# Designing a minibinder against adenosylcobinamide kinase

The target is adenosylcobinamide kinase from Clostridia, an enzyme of vitamin B12 biosynthesis. Its site combines a largely hydrophobic helical surface with loops bearing charged side chains and exposed backbone.

Target sequence, possibly a single domain: MGKSILITGGARSGKSRLAENFMKDLSGPVLYLATAKVCDDEMRLRVEKHRQSRPACWDTIEAYRGLGKIISEKGSDYKGILLDCITIMVTNLLFDFPEMQRDEFSSESVEKAEEAIMAEVKDLIDGIASSPATVIMVTNELGSGVVPEYPIARAFRDIAGRVNQYLASQVDEVYLTVCGLPLRLK

Starting binder, 64 residues in four helices: HFSERFQRILQEARVYAEDGLDRAAFYILRYLAKESDPAEKRVIKTVAEEVFGNPGAYELLLRN

Computed backbone of the complex, before any changes:
Amino acid sequence: MGKSILITGGARSGKSRLAENFMKDLSGPVLYLATAKVCDDEMRLRVEKHRQSRPACWDTIEAYRGLGKIISEKGSDYKGILLDCITIMVTNLLFDFPEMQRDEFSSESVEKAEEAIMAEVKDLIDGIASSPATVIMVTNELGSGVVPEYPIARAFRDIAGRVNQYLASQVDEVYLTVCGLPLRLK
Amino acid sequence: HFSERFQRILQEARVYAEDGLDRAAFYILRYLAKESDPAEKRVIKTVAEEVFGNPGAYELLLRN
Repeated sequence: MGKSILITGGARSGKSRLAENFMKDLSGPVLYLATAKVCDDEMRLRVEKHRQSRPACWDTIEAYRGLGKIISEKGSDYKGILLDCITIMVTNLLFDFPEMQRDEFSSESVEKAEEAIMAEVKDLIDGIASSPATVIMVTNELGSGVVPEYPIARAFRDIAGRVNQYLASQVDEVYLTVCGLPLRLK
Repeated sequence: HFSERFQRILQEARVYAEDGLDRAAFYILRYLAKESDPAEKRVIKTVAEEVFGNPGAYELLLRN
């Protein structure tokens, strides 16, 4: 069984650098799982995508669904797998629901969305558990609660928070990055 | 001039877009646009075009 690591922190806190350094220390092939919605985005919301800095020798798969299956199937081919990032995965899964796209955040629609998201997250953990690769997942600390209450903020923050708590309970190690410095939480 | 609520929601969308959470930012801006007057909509348009780097971003917010 490979090691599982969760890295969290704010924007520009050093999460990506820490993840890259851990992967380089494995001294073997790395798979990068990019959870941003790219090729199938009809909207083409961004004209130019942000380029991520990573070693050119890393293979890349772009997906935000079925990640557990990808990890279980690919894990024996790689020393490490870097998932970047959990928060984007949650955003993509949540806003794939037509109700969320229409701002229809009833308790029923939110519960349905959360159940589906948690099923993907549990399948992700199962895939990690069945893989020999070291798996690192990057996620975000979400903003403060001082923003006025509105349905999108509450649903997204609550779901993302519960996902992060679940992942932290299941992985071997948890790090918080602050000011470019890692703090081990677990 | 603009309500504190409007400004805080707008700023949250901006922060999310800067963090790469584009779908959250997009749907927050769409939500805000639906309850906004013309002056507020102009600000939303400017912010959407800026954070997504897309002069067509506001038109995408308005699609059904």

All structures and outcomes here are computed, and none comes from an experiment. At each step, a script makes replacements in the best binder so far, called the reference, and the variant is compared with it.

## Helix 2 and the aromatic surface

What do A24L, I28H and Y31Q do to the starting design? In binder helix 2, Ala24 only grazes the target's Thr91, Phe95 and Phe156. Ile28 and Tyr31 both lie against target Tyr150 and Ile152, with Tyr31 also reaching Asp103 and Pro151.

Predicted affinity rises, and this variant becomes the reference. Leu24 packs against all three of those neighbours plus target Ala153, His28 keeps Tyr150, and Gln31 hydrogen-bonds to target Asp103. Filling a hydrophobic gap plausibly helps, but the pose also shifts, bringing binder Arg5 and Arg8 into salt bridges with target Glu149, so no single replacement earns the credit.

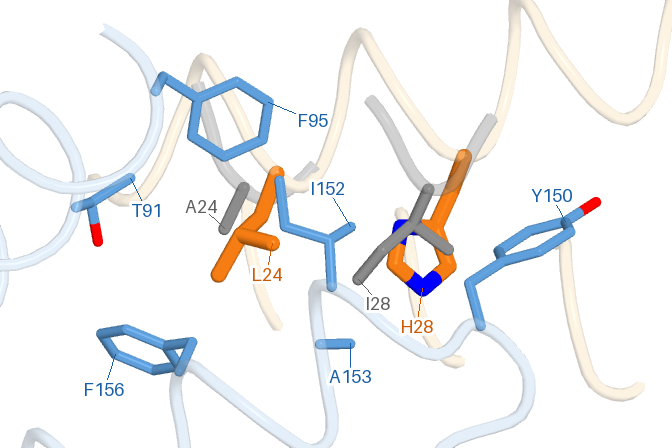
A24L and I28H near target Thr91, Phe95, Tyr150 and Phe156, with old side chains gray, new ones orange and target residues blue. Each close-up shows one of several predicted models, with close polar atoms joined by dashes; the description keeps to bonds found in a majority of the models.

What if H28I and Q31Y restore the original residues, alongside R14K? His28 touches target Tyr150, Gln31 bonds to target Asp103, and Arg14 in helix 1 has no lasting partner.

Computed binding goes down. Ile28 still meets Tyr150 and Lys14 stays free, while Tyr31 touches more target residues but lacks the hydrogen bond. A polar partner may suit Asp103 better than an aromatic ring does.

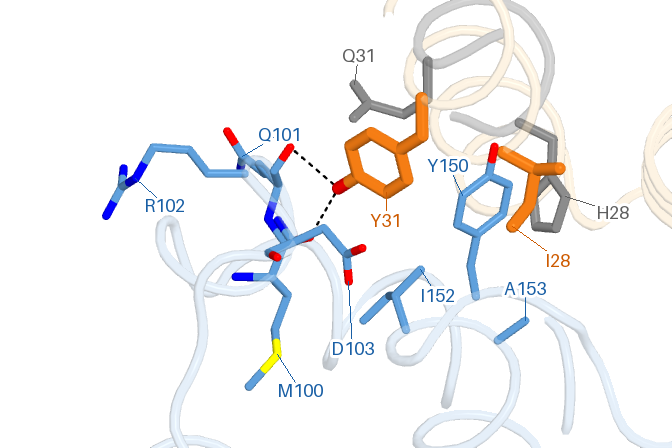
Q31Y and H28I near target Arg102, Asp103, Tyr150 and Ile152.

## Charged residues on helices 1 and 2

How do I9W, E12Y and R23I fare? Ile9 rests on target Glu149 and Tyr150, and Glu12 bonds to the Glu149 backbone. Arg23 lies along target Lys37, Asn92 and Phe95, bonding to the Asn92 backbone and pairing with Asp96.

Predicted affinity falls sharply. The variant cannot be placed reliably, so its contacts are unknown. Two bulky rings and the loss of arginine's polar tip are all possible causes.

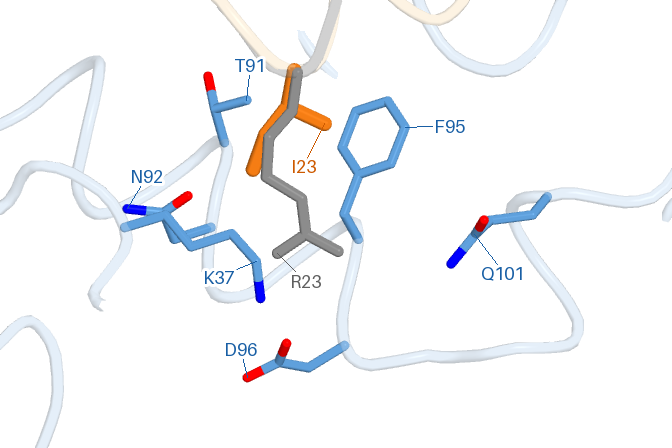
R23I near target Lys37, Asn92, Phe95 and Asp96, with the variant laid onto the earlier design's pose.

What about R23V with R63K? Arg23 has the same partners, including the like-charged target Lys37, while Arg63 in helix 4 just brushes target Met43.

The pair is expected to hurt. Val23 keeps only Phe95, Lys63 has no regular partner, and several binder contacts with target Leu45 vanish. Valine is probably too short and nonpolar to serve the area around Asn92, even though it removes a repulsion.

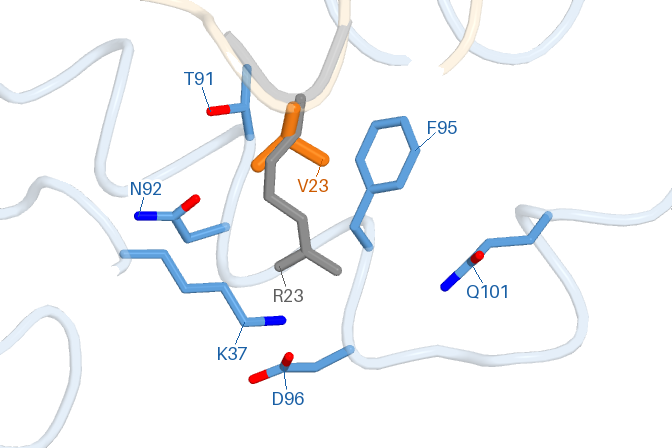
R23V near target Lys37, Asn92, Phe95 and Asp96.

How does helix 1 respond to R5Y, E12R and E18G? Arg5 pairs with target Glu149, Glu12 bonds to that residue's backbone despite their shared charge, and Glu18 touches target Ala11 and pairs with target Arg12.

The variant is inferior by the score. Tyr5 and the binder's new Arg12 only skim the loop around Glu149, and Gly18 loses contact. The charge reversal creates no salt bridge to offset the two removed, and glycine may also loosen the helix.

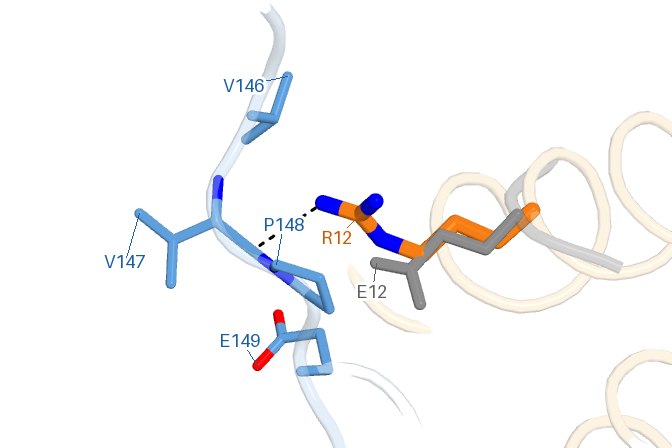
E12R beside target Val146, Val147, Pro148 and Glu149.

What follows from R23D and N54P? Arg23 pairs with target Asp96, while Asn54, in a binder loop, bonds to the backbone of target Leu45 and touches Val47.

Computed binding drops steeply, and no dependable pose emerges. Aspartate could repel Asp96, and proline cannot donate asparagine's hydrogen bond, so either might be responsible.

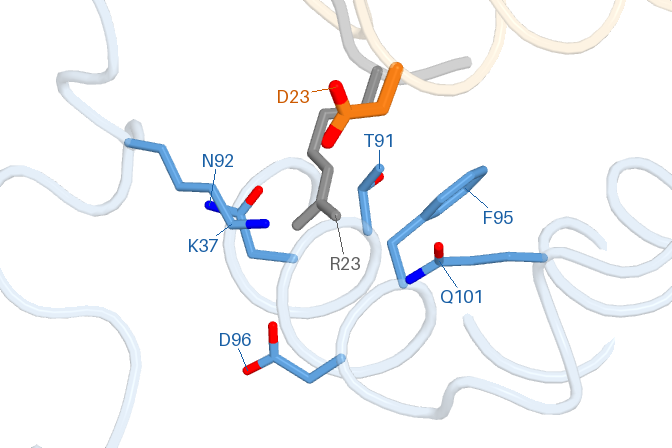
R23D near target Lys37, Asn92, Phe95 and Asp96.

## The hydrophobic centre and its flanks

What is the effect of R5E, D19E and L24I? Arg5 pairs with target Glu149, Asp19 grazes target Ala11 and Asn140, and Leu24 sits among target Thr91, Phe95, Ala153 and Phe156.

Predicted affinity falls. Glu19 gains hydrogen bonds to Asn140 and the Ala11 backbone, but Glu5 now faces a like charge and Ile24 loses Thr91. The repulsion and the altered shape may outweigh the new bonds.

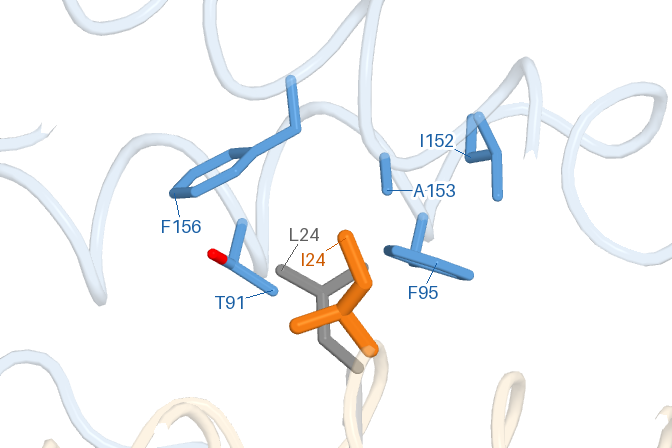
L24I among target Thr91, Phe95, Ala153 and Phe156.

How does L24I fare with R63E instead? Leu24 has those same four neighbours, and Arg63 is only marginally in touch with target Met43.

This combination is also expected to hurt. Ile24 again misses Thr91, and Glu63 makes no steady contact. Since position 63 is peripheral, suspicion falls on isoleucine, which branches closer to the backbone and may fit less well.

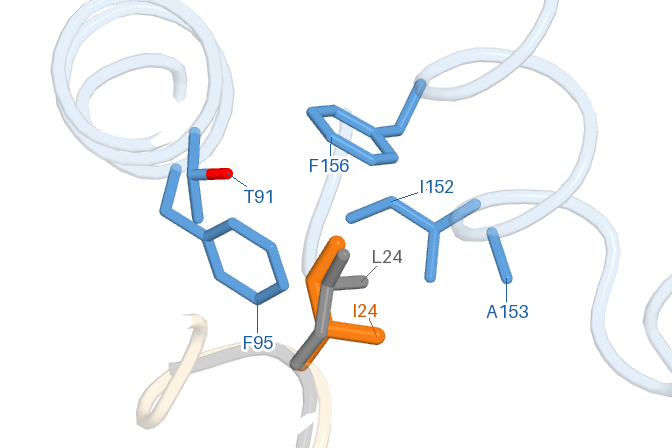
L24I beside target Thr91, Phe95, Ile152, Ala153 and Phe156.

What do two methionines, F26M and L60M, bring? Phe26 in helix 2 and Leu60 in helix 4 both rest on target Leu45, and Leu60 also touches Met43.

Computed binding is essentially unchanged, so the reference stays. Both methionines keep Leu45, and Met60 adds target Arg44. This patch seems to accept one sizeable hydrophobic side chain for another.

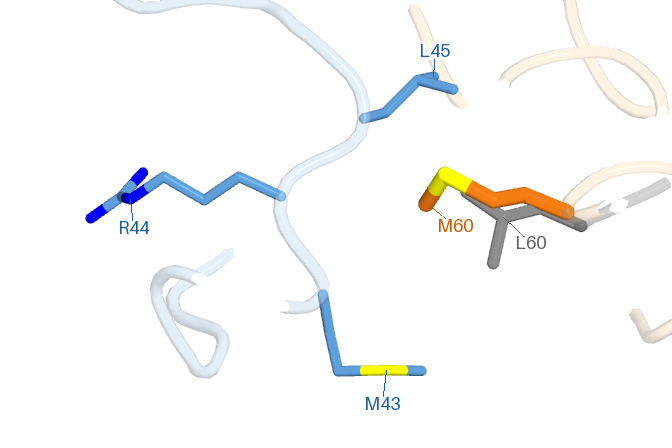
L60M against target Met43, Arg44 and Leu45.

Where do D19Q, L21N and V51A lead? Asp19 skims target Ala11 and Asn140. Leu21, in the loop before helix 2, packs against target Thr87, Ile88 and Phe156, and the backbone of Val51 bonds to target Arg46.

Predicted affinity holds about level, and the variant is set aside. Gln19 rests on Asn140 and Asn21 hydrogen-bonds to target Thr91, while Ala51 loses contact. Gains and losses may simply cancel.

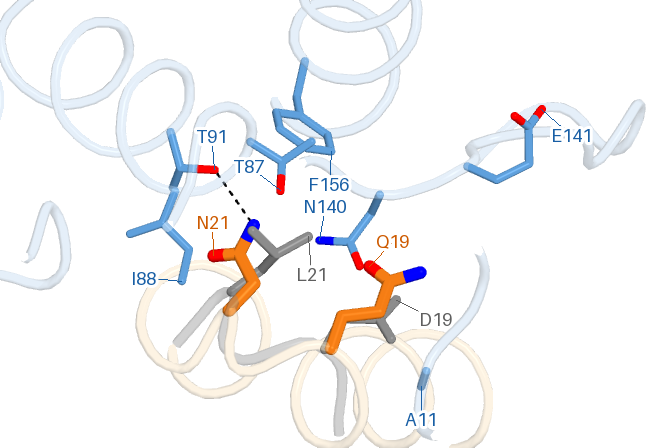
L21N and D19Q near target Thr87, Ile88, Thr91, Asn140 and Phe156.

What happens when L24I accompanies L32E? Leu24 occupies the patch around target Phe95 and Phe156, and Leu32, further along helix 2, lightly touches target Tyr150.

The variant is far inferior by the score. Ile24 packs as in the earlier steps, and Glu32 gains a hydrogen bond to Tyr150. These contacts do not explain so large a drop, though a charge replacing leucine could disturb the binder's own packing.

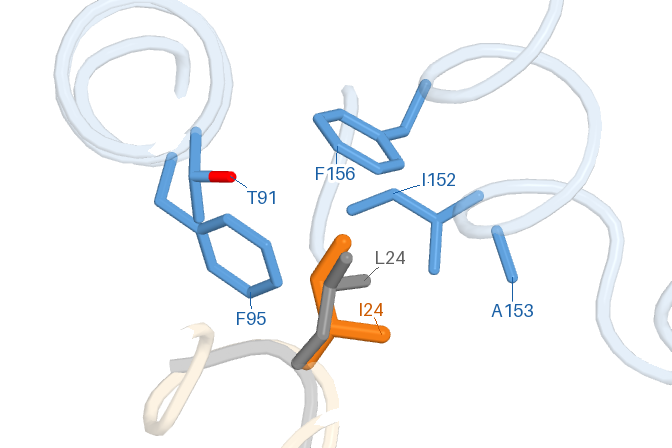
L24I facing target Thr91, Phe95, Ala153 and Phe156.

## The Leu45 loop and the face of helix 2

How do V51T, F52M and L60T affect the grip on the target's Leu45 loop? In helix 3, Val51 bonds through its backbone to target Arg46, and Phe52 covers Leu45 and Arg46. Leu60 touches target Met43 and Leu45.

Computed binding goes down. All three new residues merely graze the target, and binder Asn54 loses its bond to the Leu45 backbone. Hydrophobic cover over Leu45 may help hold that bond in position.

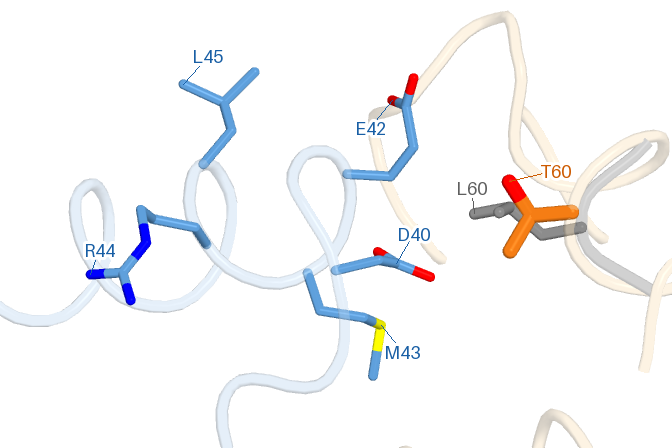
L60T near target Asp40, Glu42, Met43 and Leu45.

What comes of L24M, Q31L and E49D? Leu24 lies against target Phe95 and its neighbours, Gln31 bonds to target Asp103, and Glu49 in helix 3 has no stable target partner.

Predicted affinity falls. Met24 keeps leucine's contacts and adds target Ile152, Leu31 touches only target Tyr150, and Asp49 stays free. As with tyrosine at 31, the missing bond to Asp103 is a plausible cost, although methionine's fit is not tested separately.

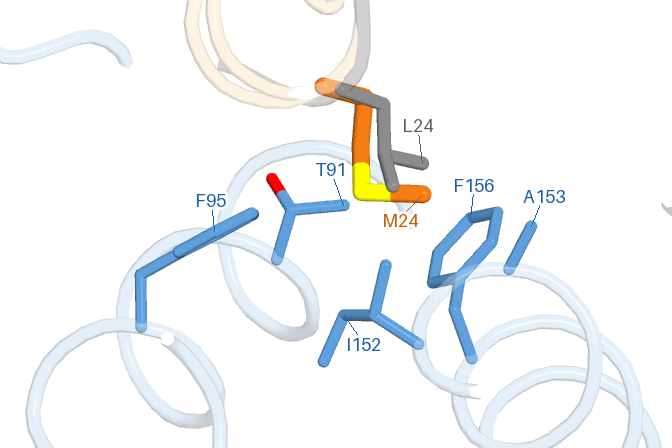
L24M among target Thr91, Phe95, Ile152, Ala153 and Phe156.

What do R8Q and F52Q change? Arg8 forms a salt bridge with target Glu149, and Phe52 packs against target Leu45 and Arg46.

These replacements are expected to hurt. Gln8 only brushes its loop, and Gln52 keeps Arg46 alone. Binder Phe26 and Leu60 also leave Leu45, and Asn54 loses its bond there. Both variants lacking Phe52 lose that bond, suggesting that the ring supports its neighbours.

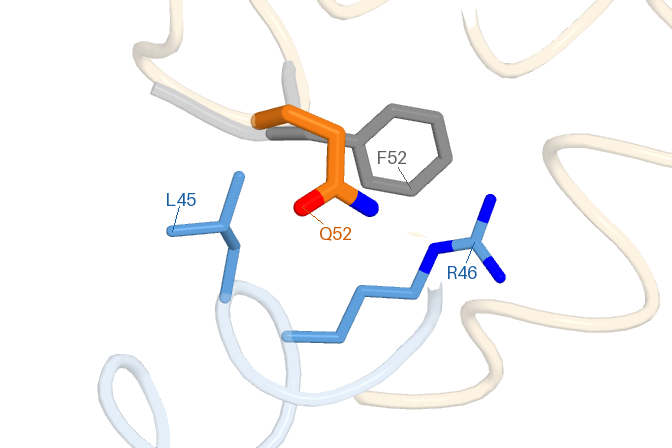
F52Q beside target Leu45 and Arg46.

What results from E18D, Y27R and H28V? Glu18 touches target Ala11 and pairs with target Arg12. Tyr27 lies against target Phe95, Gln101, Tyr150 and Ile152, and His28 meets Tyr150.

Computed binding goes up, making this the new reference. Arg27 keeps most of tyrosine's packing and hydrogen-bonds to the backbones of target Met100 and Arg102. Val28 retains Tyr150, while Asp18 only grazes Arg12. Arginine's long stem and polar tip plausibly suit a hydrophobic surface edged by backbone carbonyls. Binder Leu24 loses Thr91 here, so that loss alone is a weak explanation for the isoleucine results.

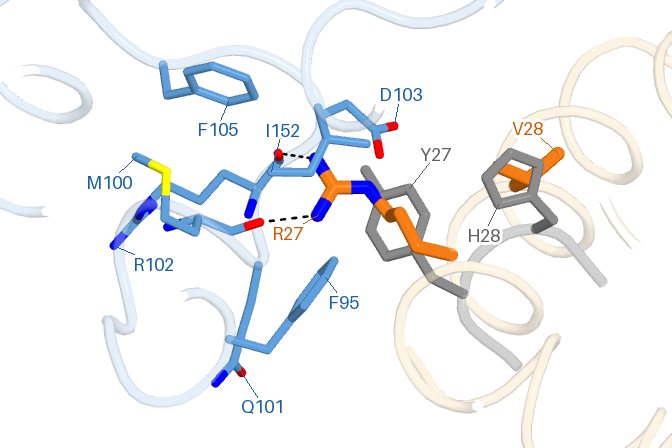
Y27R and H28V near target Phe95, Met100, Gln101, Arg102 and Ile152.

## Around Thr91 and Tyr150

What do D19S and L24H do to this reference? Asp19 skims target Ala11, Ile88 and Asn140, while Leu24 packs against target Phe95, Ala153 and Phe156.

Predicted affinity falls a long way. The backbone of Ser19 bonds to Asn140, and His24 bonds to target Thr91 but loses Ala153. Binder Arg23 also parts from target Asp96. Burying a polar ring between two phenylalanines probably costs more than a hydrogen bond repays.

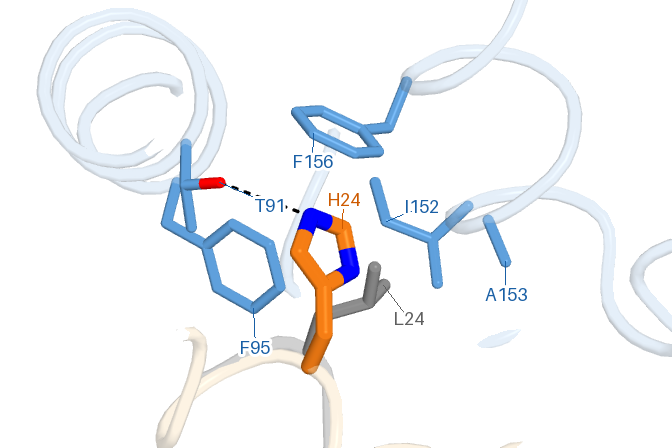
L24H among target Thr91, Phe95, Ala153 and Phe156.

How does L21N fare when paired with F26A? Leu21 rests on target Thr87, Ile88 and Phe156, and Phe26 on target Met43 and Leu45.

The variant is superior by the score and becomes the reference. Asn21 touches Ile88 and bonds to target Thr91, while Ala26 scarcely reaches Leu45. Binder Phe52 gains a backbone-to-backbone hydrogen bond with target Val47, although Arg23 loses its salt bridge. L21N also appeared in a variant with no net gain, so context seems to matter. Removing the ring at 26 may let the target loop settle closer to helix 3.

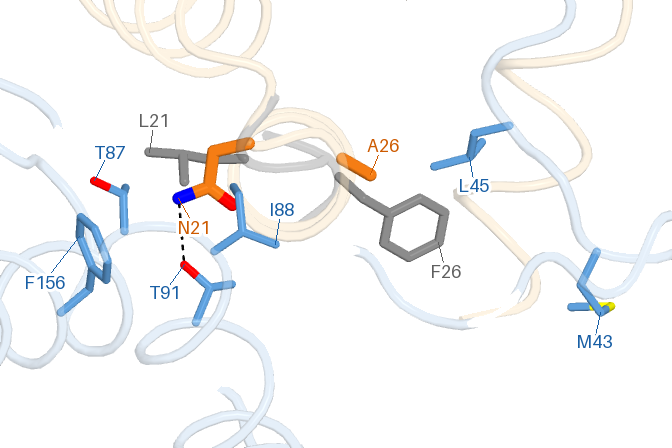
L21N and F26A near target Met43, Leu45, Ile88, Thr91 and Phe156.

What follows from L32M, L61S and R63P? The backbone of Leu32 bonds to target Tyr150. In helix 4, Leu61 brushes target Leu45, and Arg63 brushes Glu42 and Met43.

Computed binding goes down. Met32 keeps its bond and adds packing, but Ser61 and Pro63 lose contact. Binder Phe52 and Asn54 also lose their hydrogen bonds to the target's backbone. Serine and proline may unsettle helix 4 and the neighbouring interface.

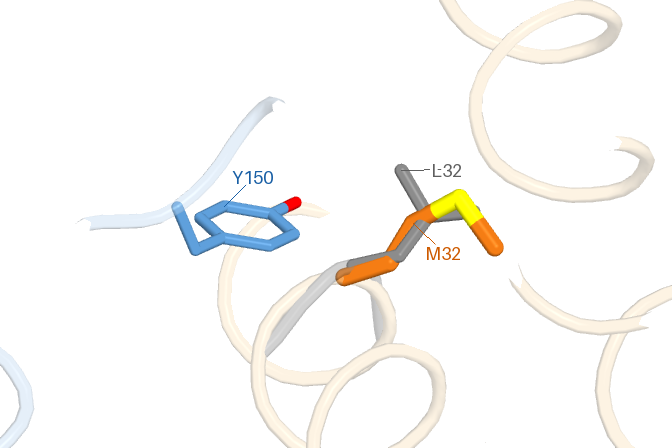
L32M beside target Tyr150.

## What the target wants

The best design carries E18D, L21N, A24L, F26A, Y27R, I28V and Y31Q relative to the start. Its predicted affinity is far higher, and its interface is modelled with confidence.

Its sequence: HFSERFQRILQEARVYADDGNDRLAARVLRQLAKESDPAEKRVIKTVAEEVFGNPGAYELLLRN

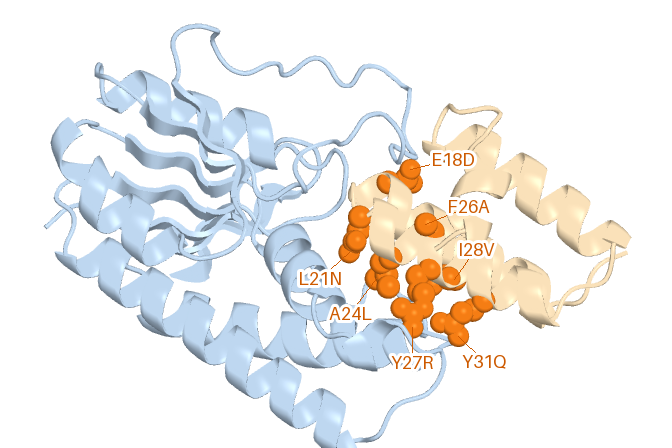
The final complex, with the target pale blue, the binder pale orange and side chains that differ from the start as orange spheres.

The predictions favor a hydrophobic centre bordered by well-placed polar groups, though every replacement was tested in combination. On binder helix 2, they favor leucine at 24 against target Phe95, Ala153 and Phe156. Around it, arginines at 23 and 27 cross Phe95 to reach Asn92 and the Met100 and Arg102 backbones. Valine at 28 suffices against target Tyr150, glutamine at 31 suits target Asp103, and asparagine at 21 can engage target Thr91.

At the flanks, they favor binder Arg5 and Arg8 opposite target Glu149. Binder Phe52 and a sizeable hydrophobic residue at 60 cover target Leu45, while Asn54 bonds to that loop's backbone. Position 26 can be small.

The combinations they disfavor put isoleucine or histidine at 24, remove Arg23 or Phe52, place an acid at 5 or 32, or introduce proline at 54 or 63. Added contacts often accompany lower predicted affinity, so each new one is best weighed against what is lost elsewhere.